Scientist: The binder covers a mostly helical surface of NTF2-related export protein, along with a little loop and strand.

The target sequence is: MIIEMEQDLKAKIDQACRTAEEFTKLYYESLDKRRYLISRMYMDSATLIWNGNGVTGKDNIQKFWTDLPSSEHSVHTLDAQPITGPEVANQLTFLVKVGGQVKYDDKNSKPFNQTFLITAMGDKWKIVSDCFRAQELLDNNTTS

The starting 64-residue minibinder is: GPSLADYAEFFVLAYLQFGDFLNDIEDEDDDELARDYRRFFRRLDRASGDDAEEARELLRVIRR

In silico complex, binder last:
């Protein structure tokens, strides 16, 4: 019993790590080089909180990212863990935390953190919740 | 800039995440991902060298 429970947890943690690595590679390559793909990474009803600003729905999130300058993300830290509890009991769900640097239009890099809640929908992974924060980006992107 | 193998790795990850996007869009220009892949594949088909060979090996997972 306990050995089976430990093996199940270990397997899920291993899966979370592999999934997070592959998902974030695809995510930042899409966002930086093929931004037209970004809505495909989100659930229809997903939420984004960008530097404290909320965006709801994958089409609105796509428009939001499209309106930002060209970016280059460098991932320095990546943490992933399975999420359990009554709200996610029937869905395989991972919390993914990313830290690194982002550069806009070849300007100076700025530190960023991004947290994804991703859930399995069949054999695909979709973002339920996205929280992004970078220094100084708010001043440049909220004034147009 | 990205090598042919780097492009191939991206398309493998995209295939695994987004499914078989080539089955839905044949000779159509309304799916940017399918157009992007076909353009890359034509470039790869003409290429030679170690980078091109590695790219072709990576892409085997997409087609059988």
């Amino acid at each position: 019993m306990i050995i089976e429970m430990e093996q199940d947890l270990k397997a899920k943690i291993d899966q979370a790590c592999r999934t997070a690595e592959e998902f974030t590679k695809l995510y930042y390559e899409s966002l930086d080089k093929r931004r037209y793909l970004i809505s495909r990474m989100y659930m229809d009803s997903a939420t984004l909180i960008w530097n404290g600003n909320g965006v709801t729905g994958k089409d609105n999130i796509q428009k939001f990212w499209t309106d930002l300058p060209s970016s280059e993300h460098s991932v320095h830290t990546l943490d992933a863990q399975p999420i359990t509890g009554p709200e996610v009991a029937n869905q395989l769900t991972f919390l993914v935390k990313v830290g690194g640097q982002v550069k806009y239009d070849d300007k100076n890099s700025k530190p960023f953190n991004q947290t994804f809640l991703i859930t399995a929908m069949g054999d695909k992974w979709k973002i339920v919740s996205d929280c992004f924060r970078a220094q100084e980006l708010l001043d440049n992107n909220t004034t147009s | 800039g990205p090598s042919l193998a780097d492009y191939a790795e991206f398309f493998v990850l995209a295939y695994l995440q987004f499914g078989d996007f080539l089955n839905d869009i044949e000779d159509e220009d309304d799916d940017e991902l399918a157009r992007d892949y076909r353009r890359f594949f034509r470039r790869l088909d003409r290429a030679s060298g170690d980078d091109a060979e590695e790219a072709r090996e990576l892409l085997r997972v997409i087609r059988r």

How are its variants judged?

Colleague: Structures and outcomes alike are computed, not measured, with each effect coming from a comparison of predicted interfaces. Each step is compared with the parent, the best design so far.

Scientist: What does Q to E at position 17, in the binder's first helix, do?

Colleague: It underperforms in silico and is dropped. The mutation adds a negative charge, but neither version is placed reliably on the target, so contacts cannot explain the result.

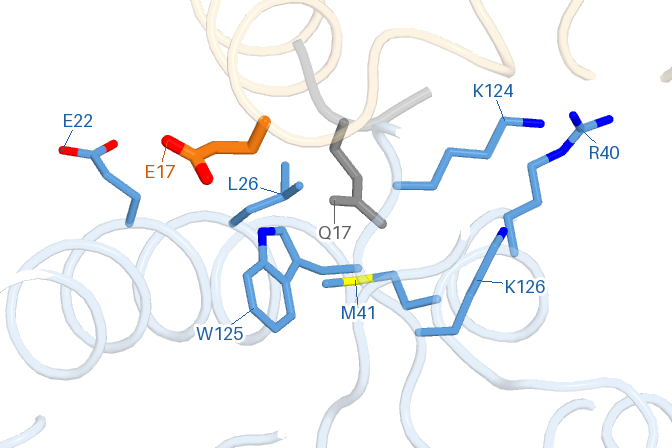
Q to E at position 17, with the old side chain gray, the new one orange, and target residues including E22, L26 and W125 blue. These views use one predicted model apiece and draw its polar contacts as dashes; the description keeps to bonds found in a majority of the models.

Scientist: And E to R at position 32, in the second helix?

Colleague: That is predicted to strengthen binding greatly, and it becomes the parent. The binder had no dependable placement before, and now its R32 lies against target Y36. Arginine's long chain and flat, charged tip plausibly suit that aromatic ring.

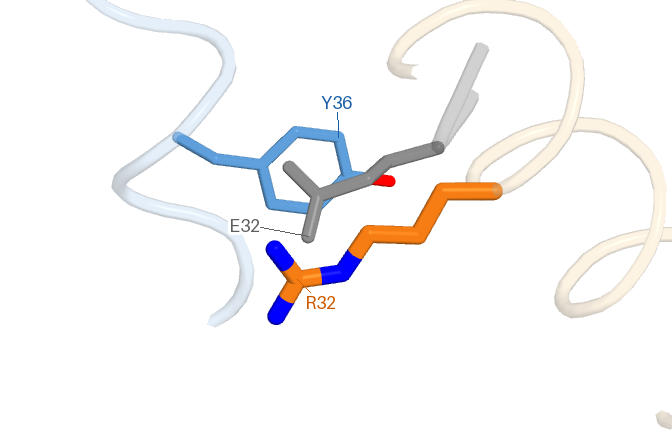
E to R at position 32, with target Y36.

Scientist: What about D to F at position 36, on the same helix?

Colleague: Computed binding goes down sharply. Binder D36 forms a salt bridge with target R34, whereas the variant has no clear placement. Phenylalanine cannot supply the charge, which probably matters here, so aspartate stays.

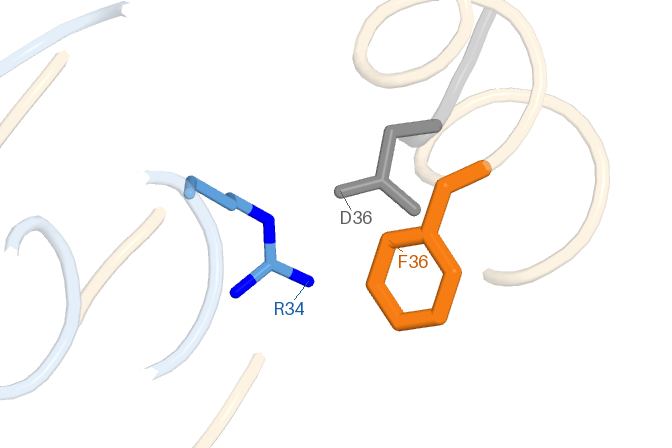
D to F at position 36, laid onto the parent's pose, with target R34.

Scientist: How does A to V at position 14, in the first helix, fare?

Colleague: It is far inferior by the score. Binder A14 only grazes target L26, and with valine the docking becomes uncertain. There may be no room for a branched side chain, or valine may favor the helix less.

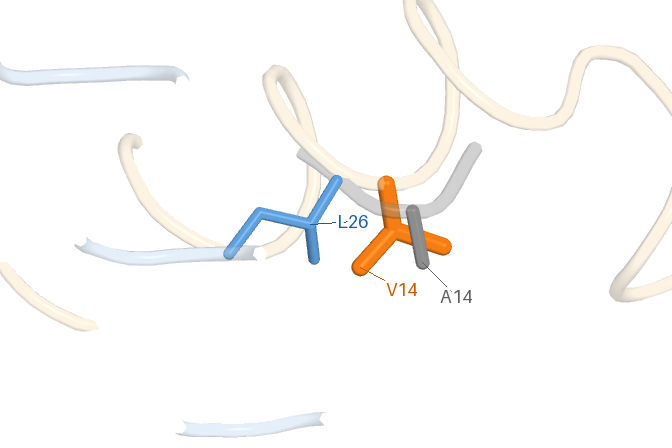
A to V at position 14, with target L26.

Scientist: What about Y to Q at position 7 with Q to W at position 17?

Colleague: The pair is expected to enhance affinity, and both first-helix mutations carry forward. Binder Y7 brushes target E29 and R34, while Q7 has no lasting contact. Binder Q17 rests against target L26, K124 and W125, hydrogen bonding to the W125 backbone. W17 spreads over target T19, E22, F23, L26 and W125, with a hydrogen bond to E22 and a backbone hydrogen bond to K124.

Elsewhere, binder L13 gains contact with target K25, and binder L16 loses its backbone hydrogen bond to target K124. The large indole plausibly covers this partly nonpolar patch better, but the step isolates neither mutation.

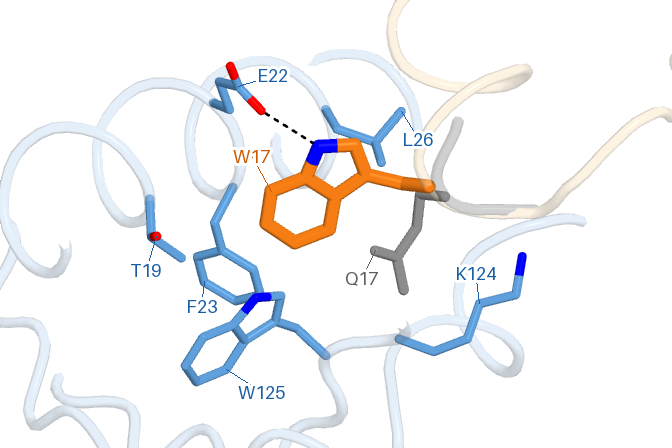
Q to W at position 17, with target T19, E22, F23, L26, K124 and W125.

Scientist: And D to R at position 31, in the second helix?

Colleague: It outperforms the parent in silico and replaces it. Neither residue touches the target consistently, so contacts do not explain this. Arginine might ease repulsion within this very acidic stretch of the binder.

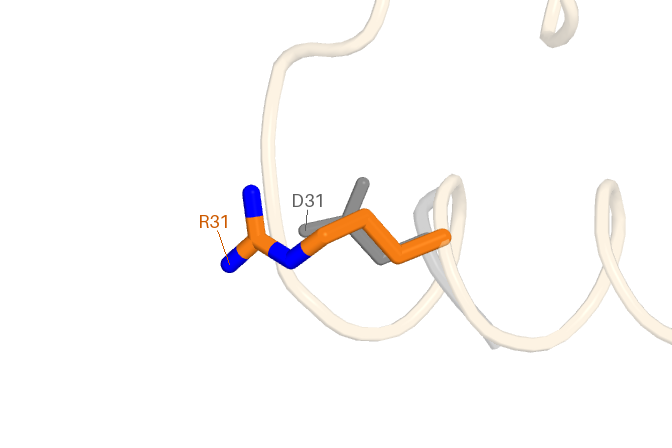
D to R at position 31, with no target residue near enough to draw.

Scientist: What happens with L to A at position 13, in the first helix?

Colleague: Predicted binding weakens greatly. Binder L13 lies across target E22, K25 and L26, while alanine reaches only L26. Binder E9 also stops resting against target K25. Leucine probably supplies the bulk to cover both L26 and the hydrocarbon stems of its charged neighbors.

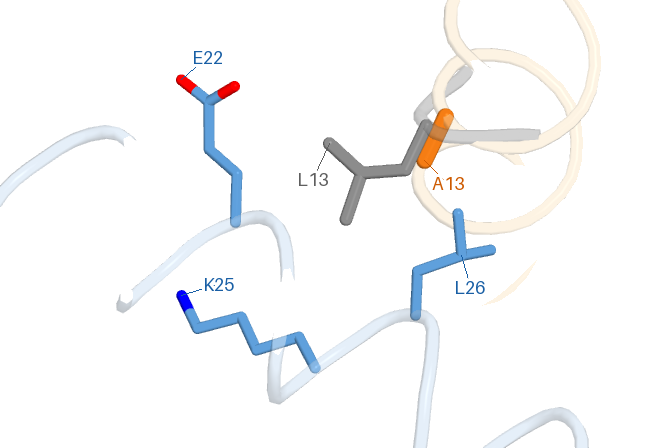
L to A at position 13, with target E22, K25 and L26.

Scientist: And L to H at position 16, a turn along that helix?

Colleague: Computed binding is essentially unchanged, and the parent stays. Leucine only skims target K124 and histidine has no persistent contact, which suggests a peripheral position.

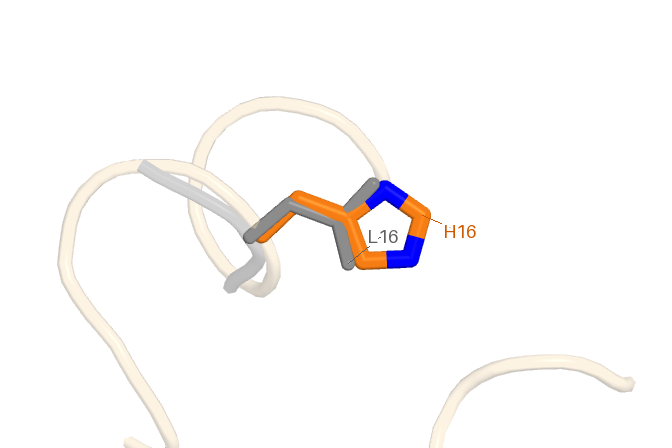
L to H at position 16, with no target residue near enough to draw.

Scientist: What does D to R at position 30, in the second helix, do?

Colleague: It is expected to reduce affinity. Binder D30 forms a salt bridge with target R40, whereas arginine finds no stable partner and may be repelled. Binder L33 also loses contact with target L37. Binder D20 gains a salt bridge to target K126, and binder F21 meets target L37 and R40, but these apparently do not compensate.

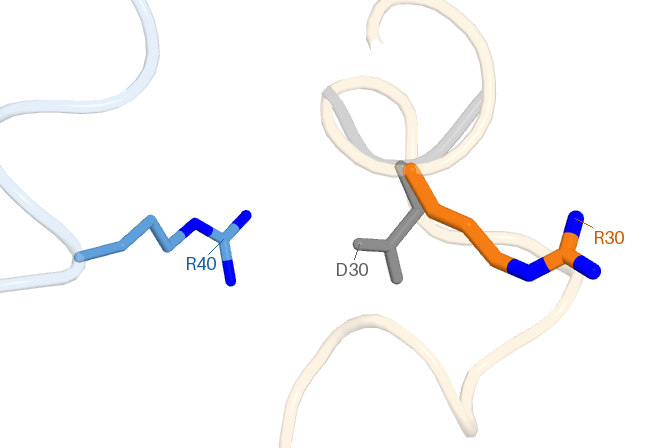
D to R at position 30, with target R40.

Scientist: How about D to L at position 29 with R to Q at position 32?

Colleague: Together they underperform badly in silico. Both second-helix positions touch target Y36 before and after, and L29 adds target R40, so the contacts offer little explanation. Losing either charge could matter, but the effects cannot be separated.

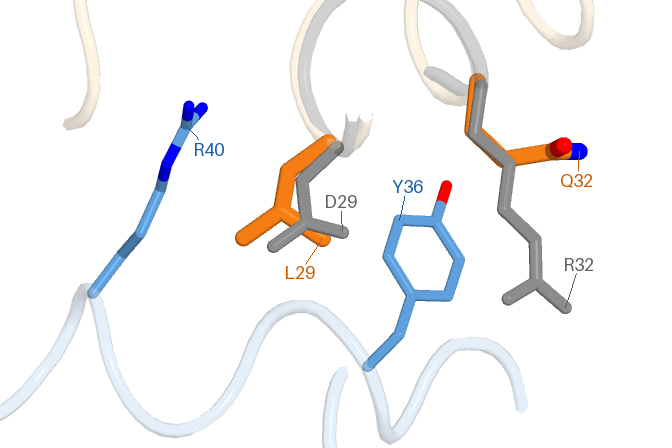
D to L at position 29 and R to Q at position 32, with target Y36 and R40.

Scientist: And L to N at position 13 with W to A at position 17?

Colleague: That variant is far inferior by the score. Binder N13 loses target K25 and only brushes E22 and L26. Binder A17 gives up tryptophan's broad coverage and its hydrogen bond to target E22, just grazing target L26 and K124. Binder E9 no longer lies against target K25. Lost nonpolar surface is a likely cause, though each mutation's share is unknown.

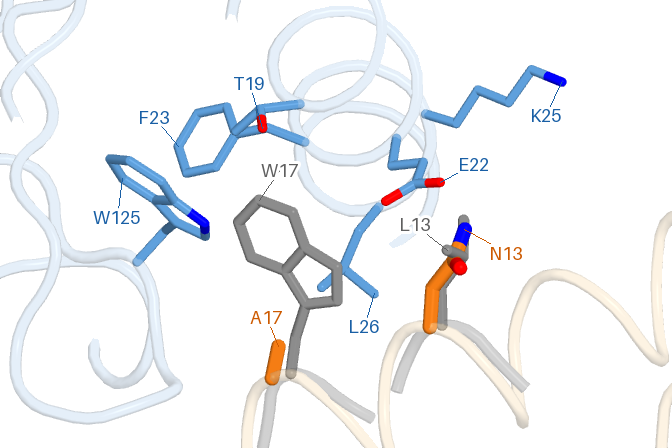
L to N at position 13 and W to A at position 17, with target T19, E22, F23, K25, L26 and W125.

Scientist: What about F to Q at position 18, in the first helix?

Colleague: It is predicted to weaken binding. Binder F18 nestles among target L26, L37, R40 and M41, while glutamine keeps only L26 and R40. This largely greasy patch seems to prefer a ring to a polar amide.

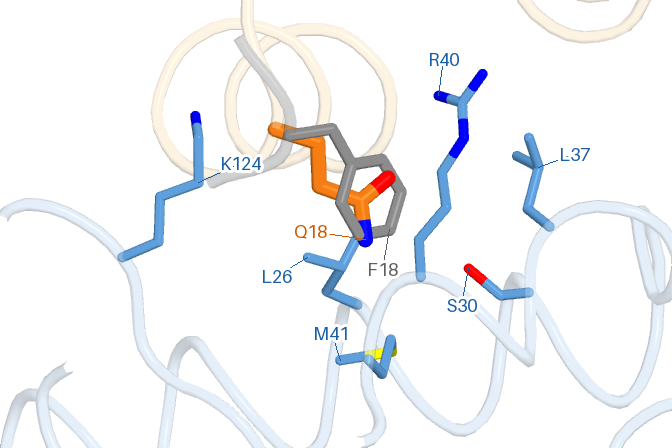
F to Q at position 18, with target residues including L26, L37, R40 and M41.

Scientist: And D to M at position 29?

Colleague: Computed binding goes down. The side chain trades target Y36 for R40, and binder E9 loses its packing against target K25. Both nonpolar replacements at this position appear in poorer variants, so an acid may be preferable near target R40.

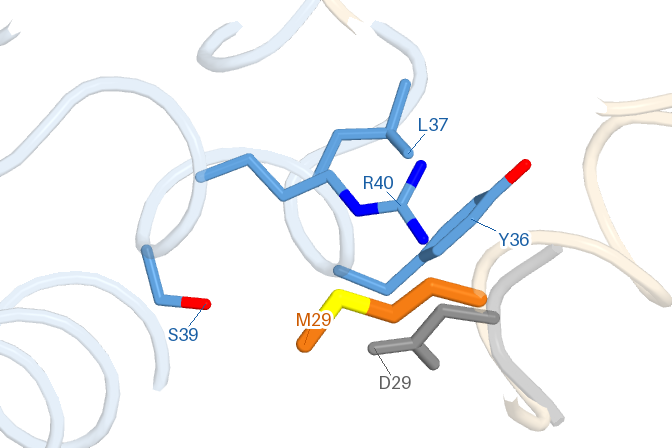
D to M at position 29, with target Y36, L37, S39 and R40.

Scientist: What comes of D to I at position 30 with D to E at position 36?

Colleague: The combination is expected to reduce affinity. Binder I30 touches target R40 but cannot form the salt bridge. Binder E36 keeps the bridge to target R34 and adds a hydrogen bond to target Y36. The missing charge at 30 is a reasonable suspect, though it is not isolated here.

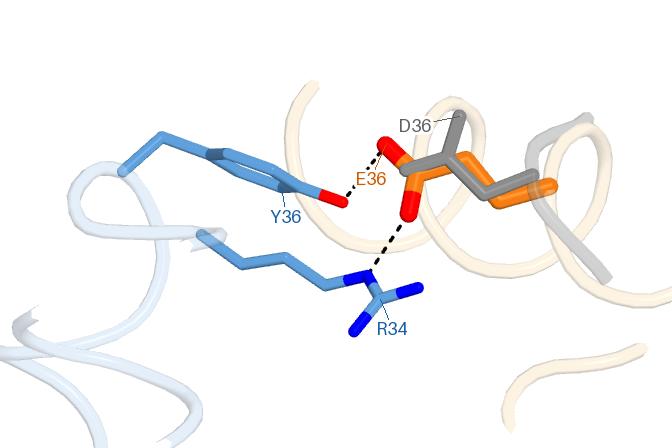
D to E at position 36, with target R34 and Y36.

Scientist: And L to Q at position 13 with D to E at position 30?

Colleague: They underperform by a wide margin in silico. Binder Q13 keeps target E22 and L26 but loses K25, and binder W17 loses its hydrogen bond to target E22. Binder E30 lies against target R40 and preserves the salt bridge. That points tentatively to position 13, although the longer acid could contribute.

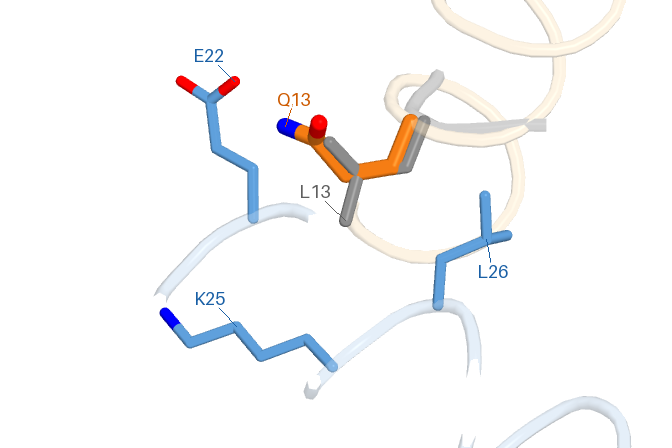
L to Q at position 13, with target E22, K25 and L26.

Scientist: What does D to M at position 27, in the binder's loop, do?

Colleague: It is inferior by the score. Binder D27 forms a salt bridge with target R40, while methionine holds no lasting contact. Losing that charge pair is the likely cost.

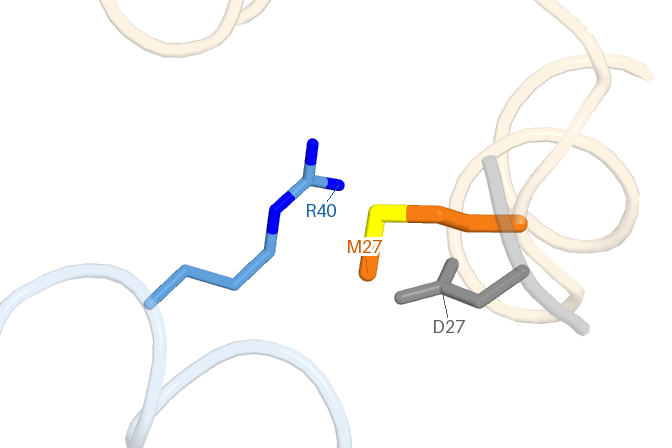
D to M at position 27, with target R40.

Scientist: And L to K at position 13?

Colleague: It is predicted to weaken binding greatly. Of leucine's target partners, lysine keeps K25 and loses E22 and L26. Binder E9 loses its packing and salt bridge with target K25, and binder W17 its hydrogen bond to target E22, though binder F18 gains a backbone hydrogen bond to target R40. Like the other replacements here, lysine probably cannot match leucine's nonpolar fit, and its charge may also disturb target K25.

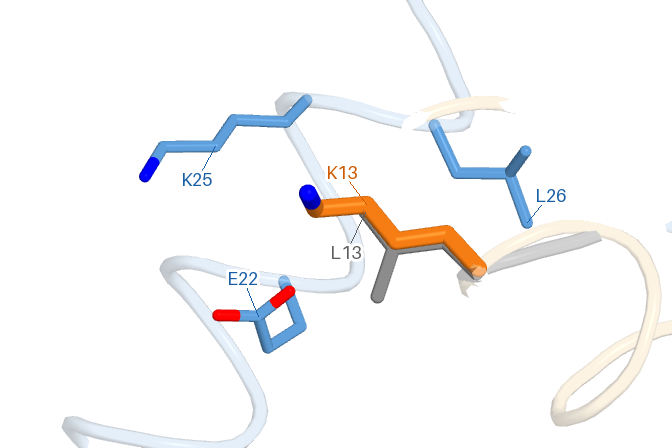
L to K at position 13, with target E22, K25 and L26.

Scientist: Which design is best overall?

Colleague: The parent from step six, which far outperforms the start in silico and has a confidently predicted interface. It carries Y to Q at position 7, Q to W at position 17, D to R at position 31 and E to R at position 32.

Its sequence is: GPSLADQAEFFVLAYLWFGDFLNDIEDEDDRRLARDYRRFFRRLDRASGDDAEEARELLRVIRR

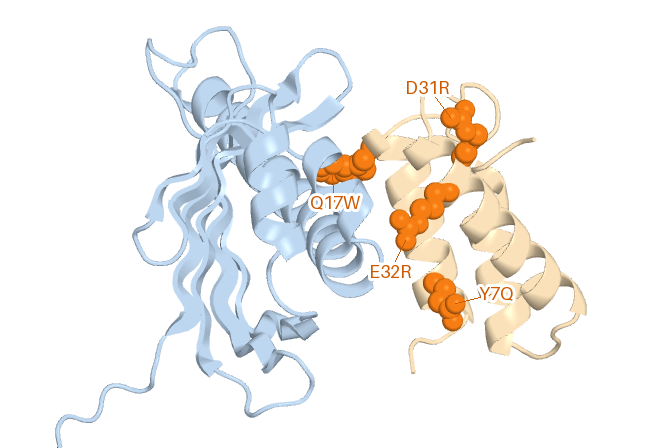
The whole final complex, with the target pale blue, the binder pale orange, and side chains that differ from the start as orange spheres.

Scientist: So what does this target want from a binder?

Colleague: The predictions favor a nonpolar first-helix face around target L26, with leucine at 13, phenylalanine at 18, a small alanine at 14 and probably tryptophan at 17. Binder F10 adds to that face and binder E9 pairs with target K25, though neither is varied. Beyond that helix, they favor aspartates at 27 and 30 for target R40, an acid at 36 for target R34, and aspartate at 29 and arginine at 32 against target Y36. Arginine is also preferred to aspartate at 31, without steady contact.

They disfavor small, polar or charged residues at 13, valine at 14, an amide at 18, and removing the acids that face the target's arginines.